The starting design is a nanobody that rests all three CDR loops against a helical face of the group-specific protein from Bacillus cereus.

Target sequence: MNKSLSDSSNQLLQEIDRKMSIIESMLILRYISGYVPIEEAYEVHQMLLEVFQLLLMLQHESKMASLAKGLSLQLQTIQEAYTRIIR

Starting nanobody: QVQLVESGGGVVQAGGSLRLSCAASGSAFIIVRAAWYRQAPGNVRRLVAAIFLLGGFINYEDSVRGRFTISRDNAENTVSLQMNSLKPEDTAIYYCNVRYVDVEEKKPYESWGQGTQVTVSS

Predicted complex (target, then binder):
């Protein structure tokens, strides 16, 4: 019946997870370097917006709402950490 | 490249426990995210649990929440999955997955383990 919805939710989750990992990787690299290139800061900001949009889509999947909430809190934590490094 | 060595799989009765371990080795790397995935016959590989370095968040698939615990030891570069109250439905090949940063290349990478079988008999 809704086999495709389960697969779609899994694909959304995988994409969100991958983008969050990239963002966190860039944060770690810049923490080590002590410097964030301006071009990279814009790229990270764009990725954060994309992840927020994907999380909104995941939240509309009723069985995924709890997981999406947890990921949103993690993303907020990452965003706050990145803001402190840039400054 | 980071190499992953998995251990701890096996056969266990329903209600039992197993602990999976994944040791990461390589030159000058920082683990950003570690995860366990599982794949049952005829199904796609699915996320079981993930733990991220920053933020300290841990995420679990709903069916394992409260029964499984993912942990990491940054000093030993190991990732573990404690599996309690095992059910026949947990039978699958479990894969360790690590996303890391190579400190010299300053680039992100991903490695997969070769998988370890977990079989839960009723």
């Amino acid at each position: 019946m809704n086999k495709s919805l389960s697969d779609s939710s899994n694909q959304l989750l995988q994409e969100i997870d991958r983008k969050m990992s990239i963002i966190e990787s860039m944060l770690i690299l810049r923490y080590i370097s002590g410097y964030v290139p301006i071009e990279e800061a814009y790229e990270v900001h764009q990725m954060l917006l994309e992840v927020f949009q994907l999380l909104l889509m995941l939240q509309h999947e009723s069985k995924m709402a709890s997981l999406a909430k947890g990921l949103s809190l993690q993303l907020q934590t990452i965003q706050e950490a990145y803001t402190r490094i840039i400054r | 490249q980071v190499q992953l060595v998995e251990s701890g799989g096996g056969v266990v009765q329903a209600g039992g426990s197993l602990r999976l371990s994944c040791a990461a080795s390589g030159s000058a790397f920082i683990i950003v995210r570690a995860a366990w995935y599982r794949q049952a016959p005829g199904n796609v590989r699915r996320l079981v649990a993930a733990i991220f370095l920053l933020g300290g968040f841990i995420n679990y698939e709903d069916s394992v929440r409260g029964r499984f615990t993912i942990s990491r030891d940054n000093a030993e570069n190991t990732v573990s999955l404690q599996m309690n109250s095992l059910k026949p439905e947990d039978t699958a090949i479990y894969y360790c997955n690590v996303r890391y940063v190579d400190v010299e290349e300053k680039k992100p990478y991903e490695s997969w383990g070769q998988g370890t079988q977990v079989t839960v008999s009723s």

Structures and outcomes here are computed, so read every change in binding as a prediction. Numbering runs sequentially along each chain, not by an antibody scheme.

Binder Arg33 (CDR1) and Arg99 (CDR3) form salt bridges with target Asp17. In CDR2, Phe52, Leu54 and Phe57 cover a patch including target Met20, Glu24, Leu27 and Gln74, while binder Val32 and Val101 lie near target Ser25. Each mutant is compared with the parent sequence, the best design so far.

What does L53F do in CDR2? It is expected to enhance affinity greatly, and becomes the parent sequence. Leu53 only grazes target Glu24 and Ile28, and Phe53 only Glu24, so the benefit may be indirect: binder Gly55 gains a backbone hydrogen bond to Glu24, and Phe57 reaches target Ile16 and Ile78.

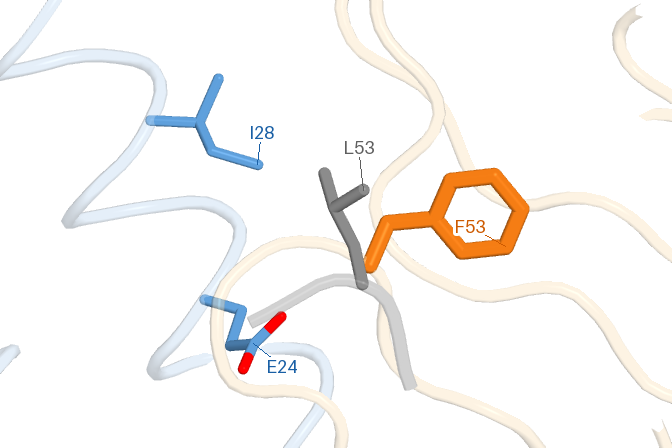
L53F near Glu24 and Ile28, with the old side chain gray, the new one orange and target residues blue. Only one of the repeated predictions is pictured each time, with dashes for its possible hydrogen bonds; some don't hold up in repeat predictions, and the text doesn't count them.

How do L54A, G56Y and F57P fare together in CDR2? A large reduction in affinity is expected. The pose shifts and Tyr56 meets target Gln74, but Ala54 and Pro57 give up packing on a greasy surface including target Leu27, Ile28, Leu71 and Ile78, a likely cost.

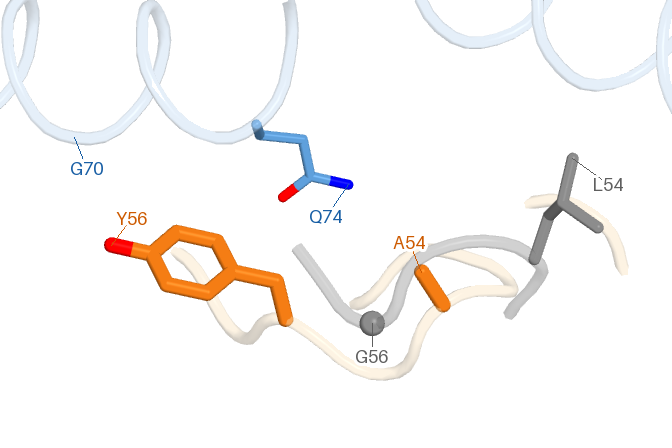
L54A and G56Y near target Gly70 and Gln74, with the old binder laid onto the new pose.

What follows from F53A and L54N in CDR2 with V101W in CDR3? Affinity is expected to fall sharply. Previously, binder Leu54 and Val101 both leaned on target Ile28. The mutant cannot be placed reliably, so no new contacts explain the result.

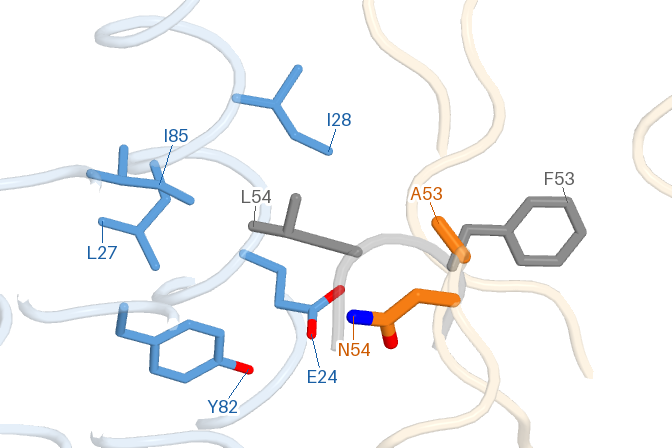
L54N and F53A laid onto the earlier pose, near target Glu24, Leu27, Ile28, Tyr82 and Ile85.

What about the CDR2 edits A50H, F52N and G56R? They are expected to reduce affinity. In a shifted pose, His50 and Asn52 hydrogen-bond to target Asp17 and Glu24 respectively, while Arg56 finds no lasting partner. These bonds may not repay the loss of Phe52's broad packing and two backbone bonds to Glu24.

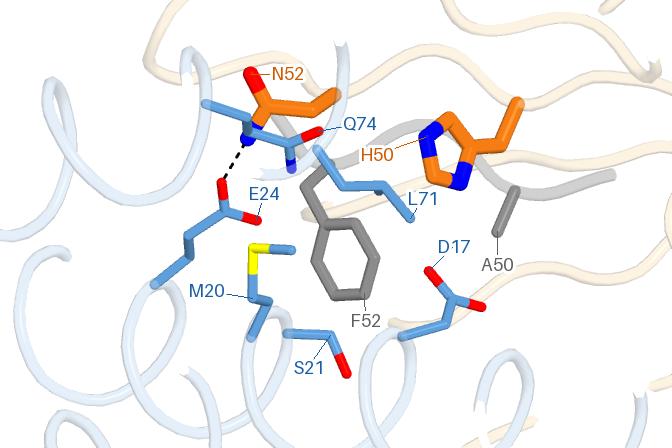
F52N and A50H near target Asp17, Met20, Ser21 and Glu24.

How does R99T affect CDR3? This edit alone is expected to reduce affinity greatly. Arg99 makes a salt bridge with target Asp17 and a hydrogen bond to Ser21, whereas Thr99 merely brushes Ser21 and Ser25. Threonine apparently lacks the needed reach and charge.

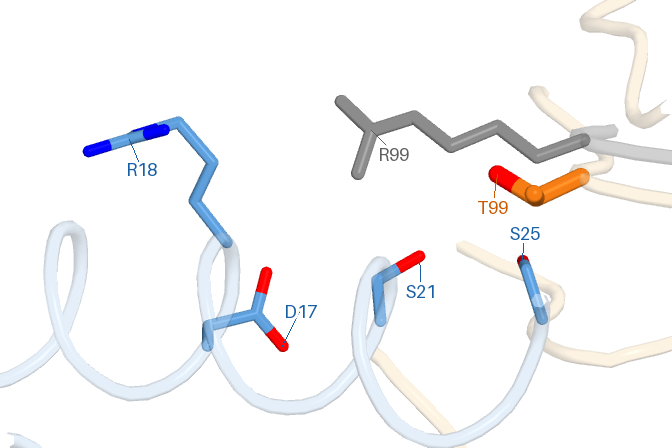
R99T near target Asp17, Arg18, Ser21 and Ser25.

What happens with L54R, F57H and N59L in CDR2? Enhanced affinity is expected, making this mutant the parent sequence. The pose shifts, and Arg54 trades packing on target Leu27 and Ile28 for a Glu24 salt bridge and a backbone bond to Gln74. His57 leaves the greasy patch around target Met20 to hydrogen-bond with Thr77. Leu59 swaps asparagine's bond to target Leu13 for packing on Leu67, Gly70 and Leu71. The three may suit the new pose jointly.

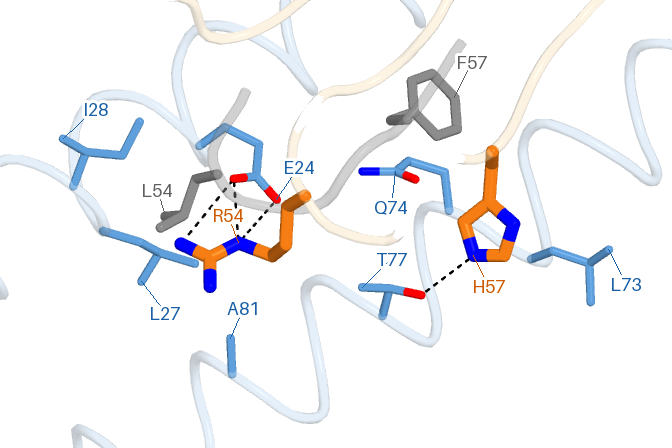
L54R and F57H near target Glu24, Leu73, Gln74, Thr77 and Ala81.

Where do R54Y, G55N and R99S lead? The mutant is expected to lose much affinity. Tyr54 and Asn55 hydrogen-bond to target Tyr31 and Gln74 respectively, and Ser99 only skims Ser21. Losing both arginines' salt bridges, to target Glu24 and Asp17, probably outweighs the new bonds.

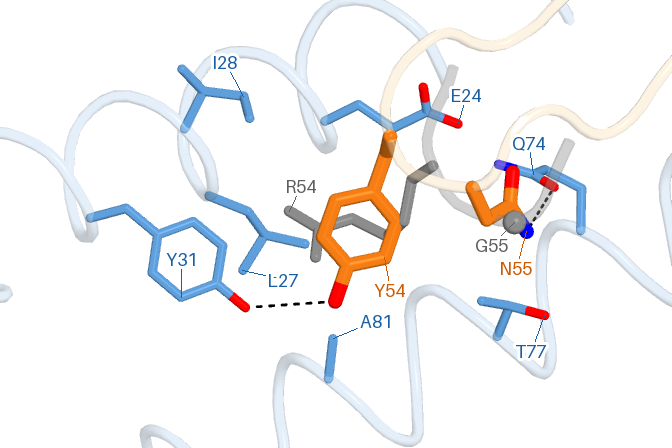
R54Y and G55N near target Glu24, Tyr31, Gln74 and Thr77.

What is the effect of K106R in CDR3? Expected affinity is essentially unchanged, and the parent sequence stays. Both long, positive side chains rest on target Leu29.

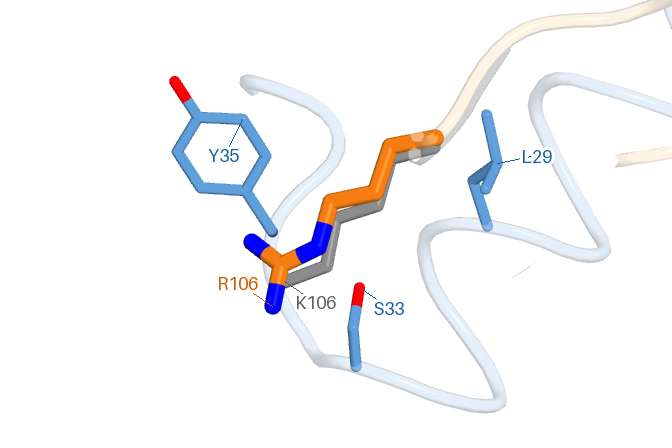
K106R near target Leu29, Ser33 and Tyr35.

How does A28D in CDR1 combine with R54L and H57F? The set is expected to reduce affinity. Binder position 28 has no stable contact either way. The pose moves, with Leu54 on target Leu27 and Phe57 on Met20 and Leu71, which seems a poor exchange for the Glu24 salt bridge and Thr77 hydrogen bond.

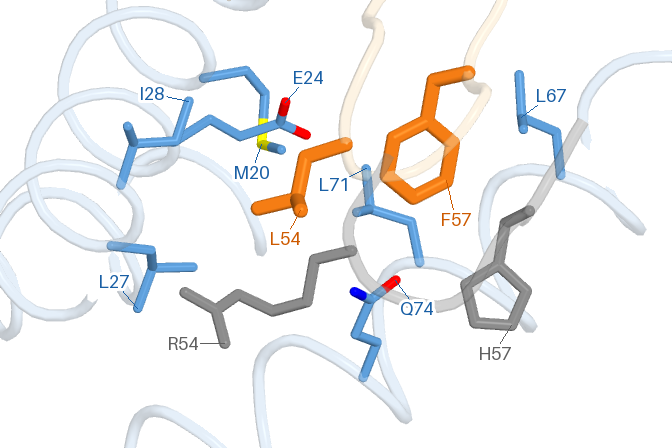
R54L and H57F near target Met20, Glu24, Leu27 and Leu71.

And H57S by itself? Affinity is expected to drop. Ser57 hydrogen-bonds to target Gln74 but loses histidine's contacts with Leu73 and Thr77, suggesting that a small polar group cannot replace the ring.

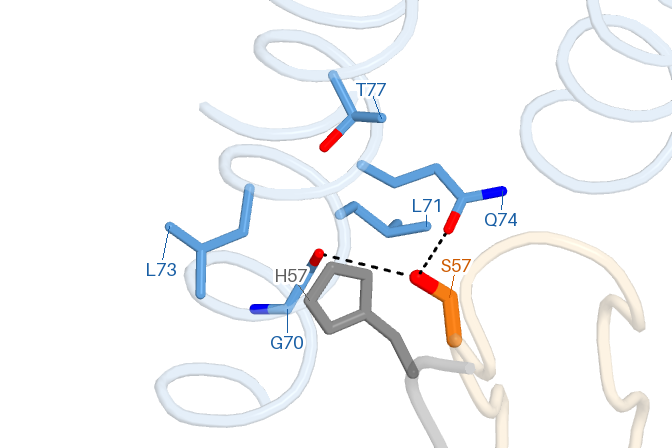
H57S near target Leu73, Gln74 and Thr77.

What does L59M change? It is expected to lower affinity. Met59 keeps target Leu71 but leaves Leu67 and Gly70 for Leu13 and Asp17, and binder Phe52 and Arg54 lose contacts with Gln74. Branched leucine may hold CDR2 in place better.

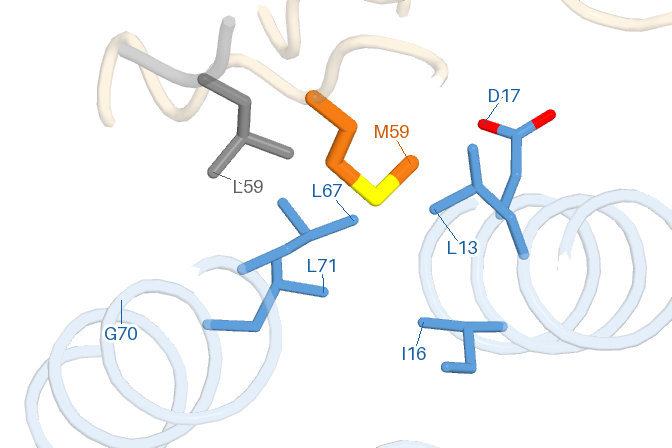
L59M near target Leu13, Asp17, Leu67, Gly70 and Leu71.

What comes of V32A, F52M and G55A? Reduced affinity is expected. Ala32 loses target Ser21, Met52 moves from Leu71 and Gln74 toward Met20, and Ala55 gains a backbone bond to Glu24. The shifted pose breaks binder Arg54's salt bridge, a plausible cost.

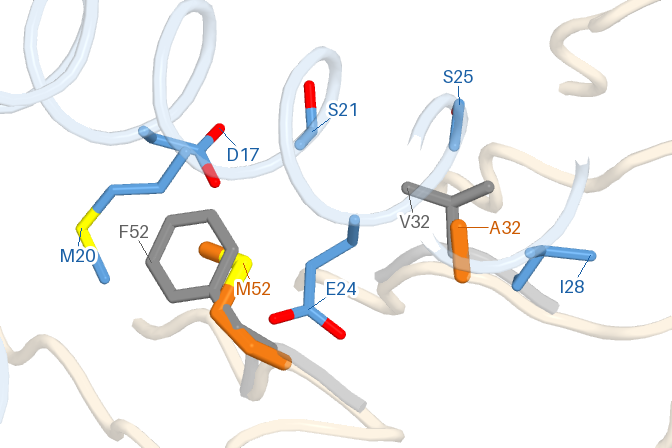
F52M and V32A near target Met20, Ser21 and Glu24, with the old binder laid onto the new pose.

How does V101I fare in CDR3? The edit is expected to reduce affinity. Both residues touch target Ser25, Ile28 and Leu29, so local contacts do not explain it. The extra bulk may drive the accompanying pose shift, which takes binder Phe52 off target Leu71 and Gln74.

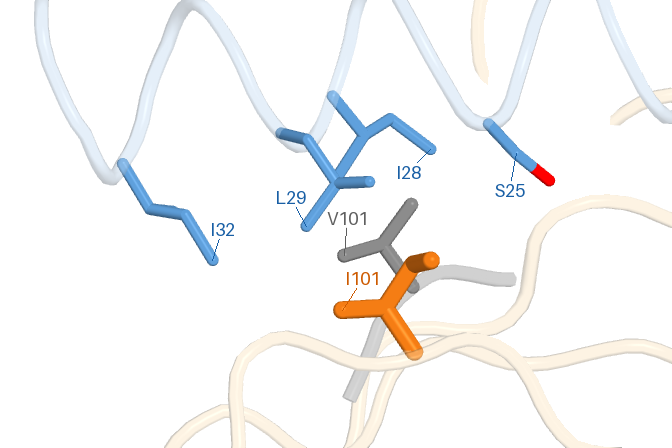
V101I near target Ser25, Ile28, Leu29 and Ile32.

What do V32I, F53L and V101T, one in each loop, do? Together they are expected to enhance affinity, and become the parent sequence. Binder Ile32 adds packing on target Ser25, and Thr101, similar in size to valine, hydrogen-bonds to that serine while leaving Leu29. Position 53 makes no lasting contact before or after. Binder His57's hydrogen bond moves from target Thr77 to Gln74.

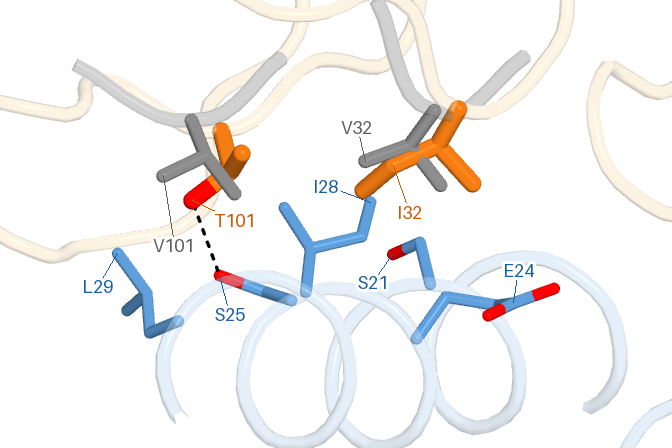
V32I and V101T near target Ser21, Glu24, Ser25, Ile28 and Leu29.

What about G55L, L59F and P108K? A steep fall in affinity is expected. Leu55 gains packing on target Glu24 and Leu27, Phe59 leaves Gly70 and Leu71 for Leu13, Ile16 and Met20, and Lys108 loses proline's contact with Ile22. Added CDR2 bulk may force the pose shift, in which binder Arg54 loses its salt bridge.

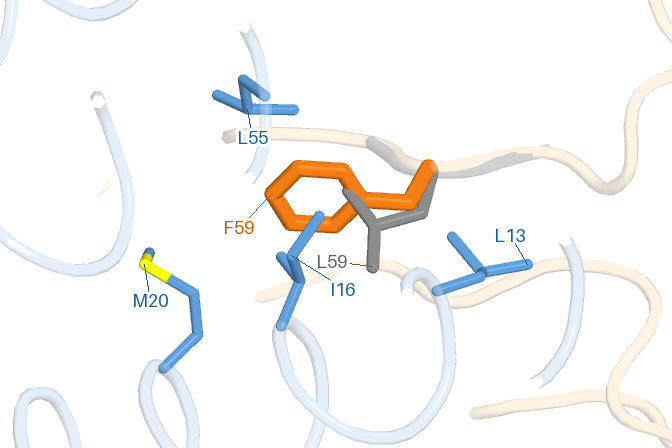
L59F near target Leu13, Ile16, Met20 and Leu55, with the old binder laid onto the new pose.

How do F52A, G55Y and R99Y play out? They are expected to reduce affinity substantially. Tyr55 gains packing on target Thr77, Ile78 and Ala81, but Ala52 loses Gln74, and Tyr99 lies on Ser21 and Ile22 with no charge for Asp17. The pose shifts and binder Arg54's salt bridge also goes, probably compounding the loss.

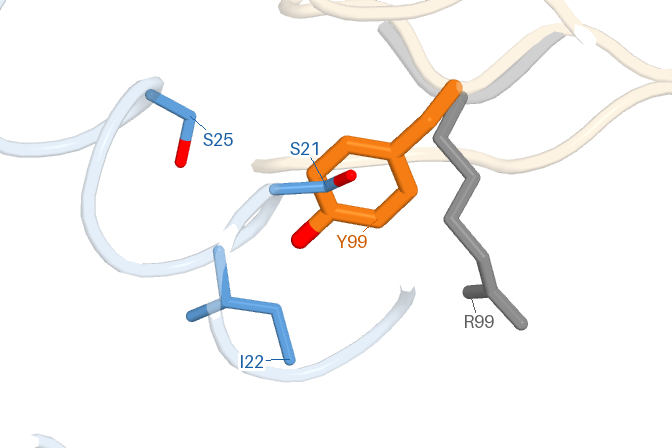
R99Y near target Ser21, Ile22 and Ser25, with the old binder laid onto the new pose.

What does I32V do in CDR1? Expected affinity holds about level, and the parent sequence stays. Val32 keeps target Ser21 and Glu24 but drops Ser25. That contact seems dispensable, pointing to V101T or F53L for the earlier gain, though neither is tested alone.

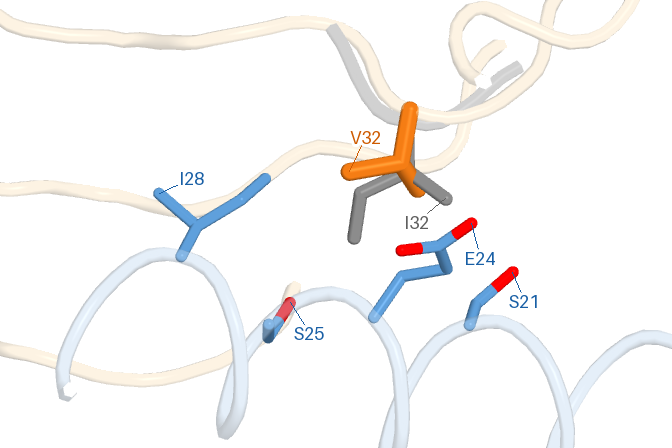
I32V near target Ser21, Glu24, Ser25 and Ile28.

The best design overall carries V32I, L54R, F57H, N59L and V101T, with position 53 back at leucine. It has a confidently modelled interface and is expected to enhance affinity greatly over the start.

Final nanobody: QVQLVESGGGVVQAGGSLRLSCAASGSAFIIIRAAWYRQAPGNVRRLVAAIFLRGGHILYEDSVRGRFTISRDNAENTVSLQMNSLKPEDTAIYYCNVRYTDVEEKKPYESWGQGTQVTVSS

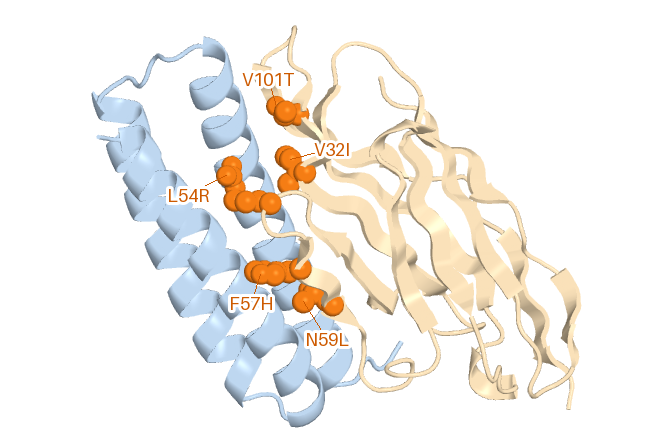
The final complex, with the target pale blue, the binder pale orange and side chains that differ from the start as orange spheres.

For this target, the predictions favor long, positive side chains facing its acids: binder Arg99, supported by Arg33, at Asp17, and Arg54 at Glu24. Only Arg99 is tested alone. CDR2 does best with a polar ring, His57, beside target Gln74 and Thr77, and with branched Leu59 on Gly70 and Leu71. Near target Ser25, compact Thr101 fits, with valine or isoleucine at binder position 32. Position 106 accepts lysine or arginine, and binder framework residues 45 to 47 add contacts from target Ser6 to Leu13.

The predictions argue against removing Arg99, shrinking His57, or enlarging binder positions 59 and 101. Replacing binder Phe52 or Gly55 also fares poorly, though only ever alongside other edits.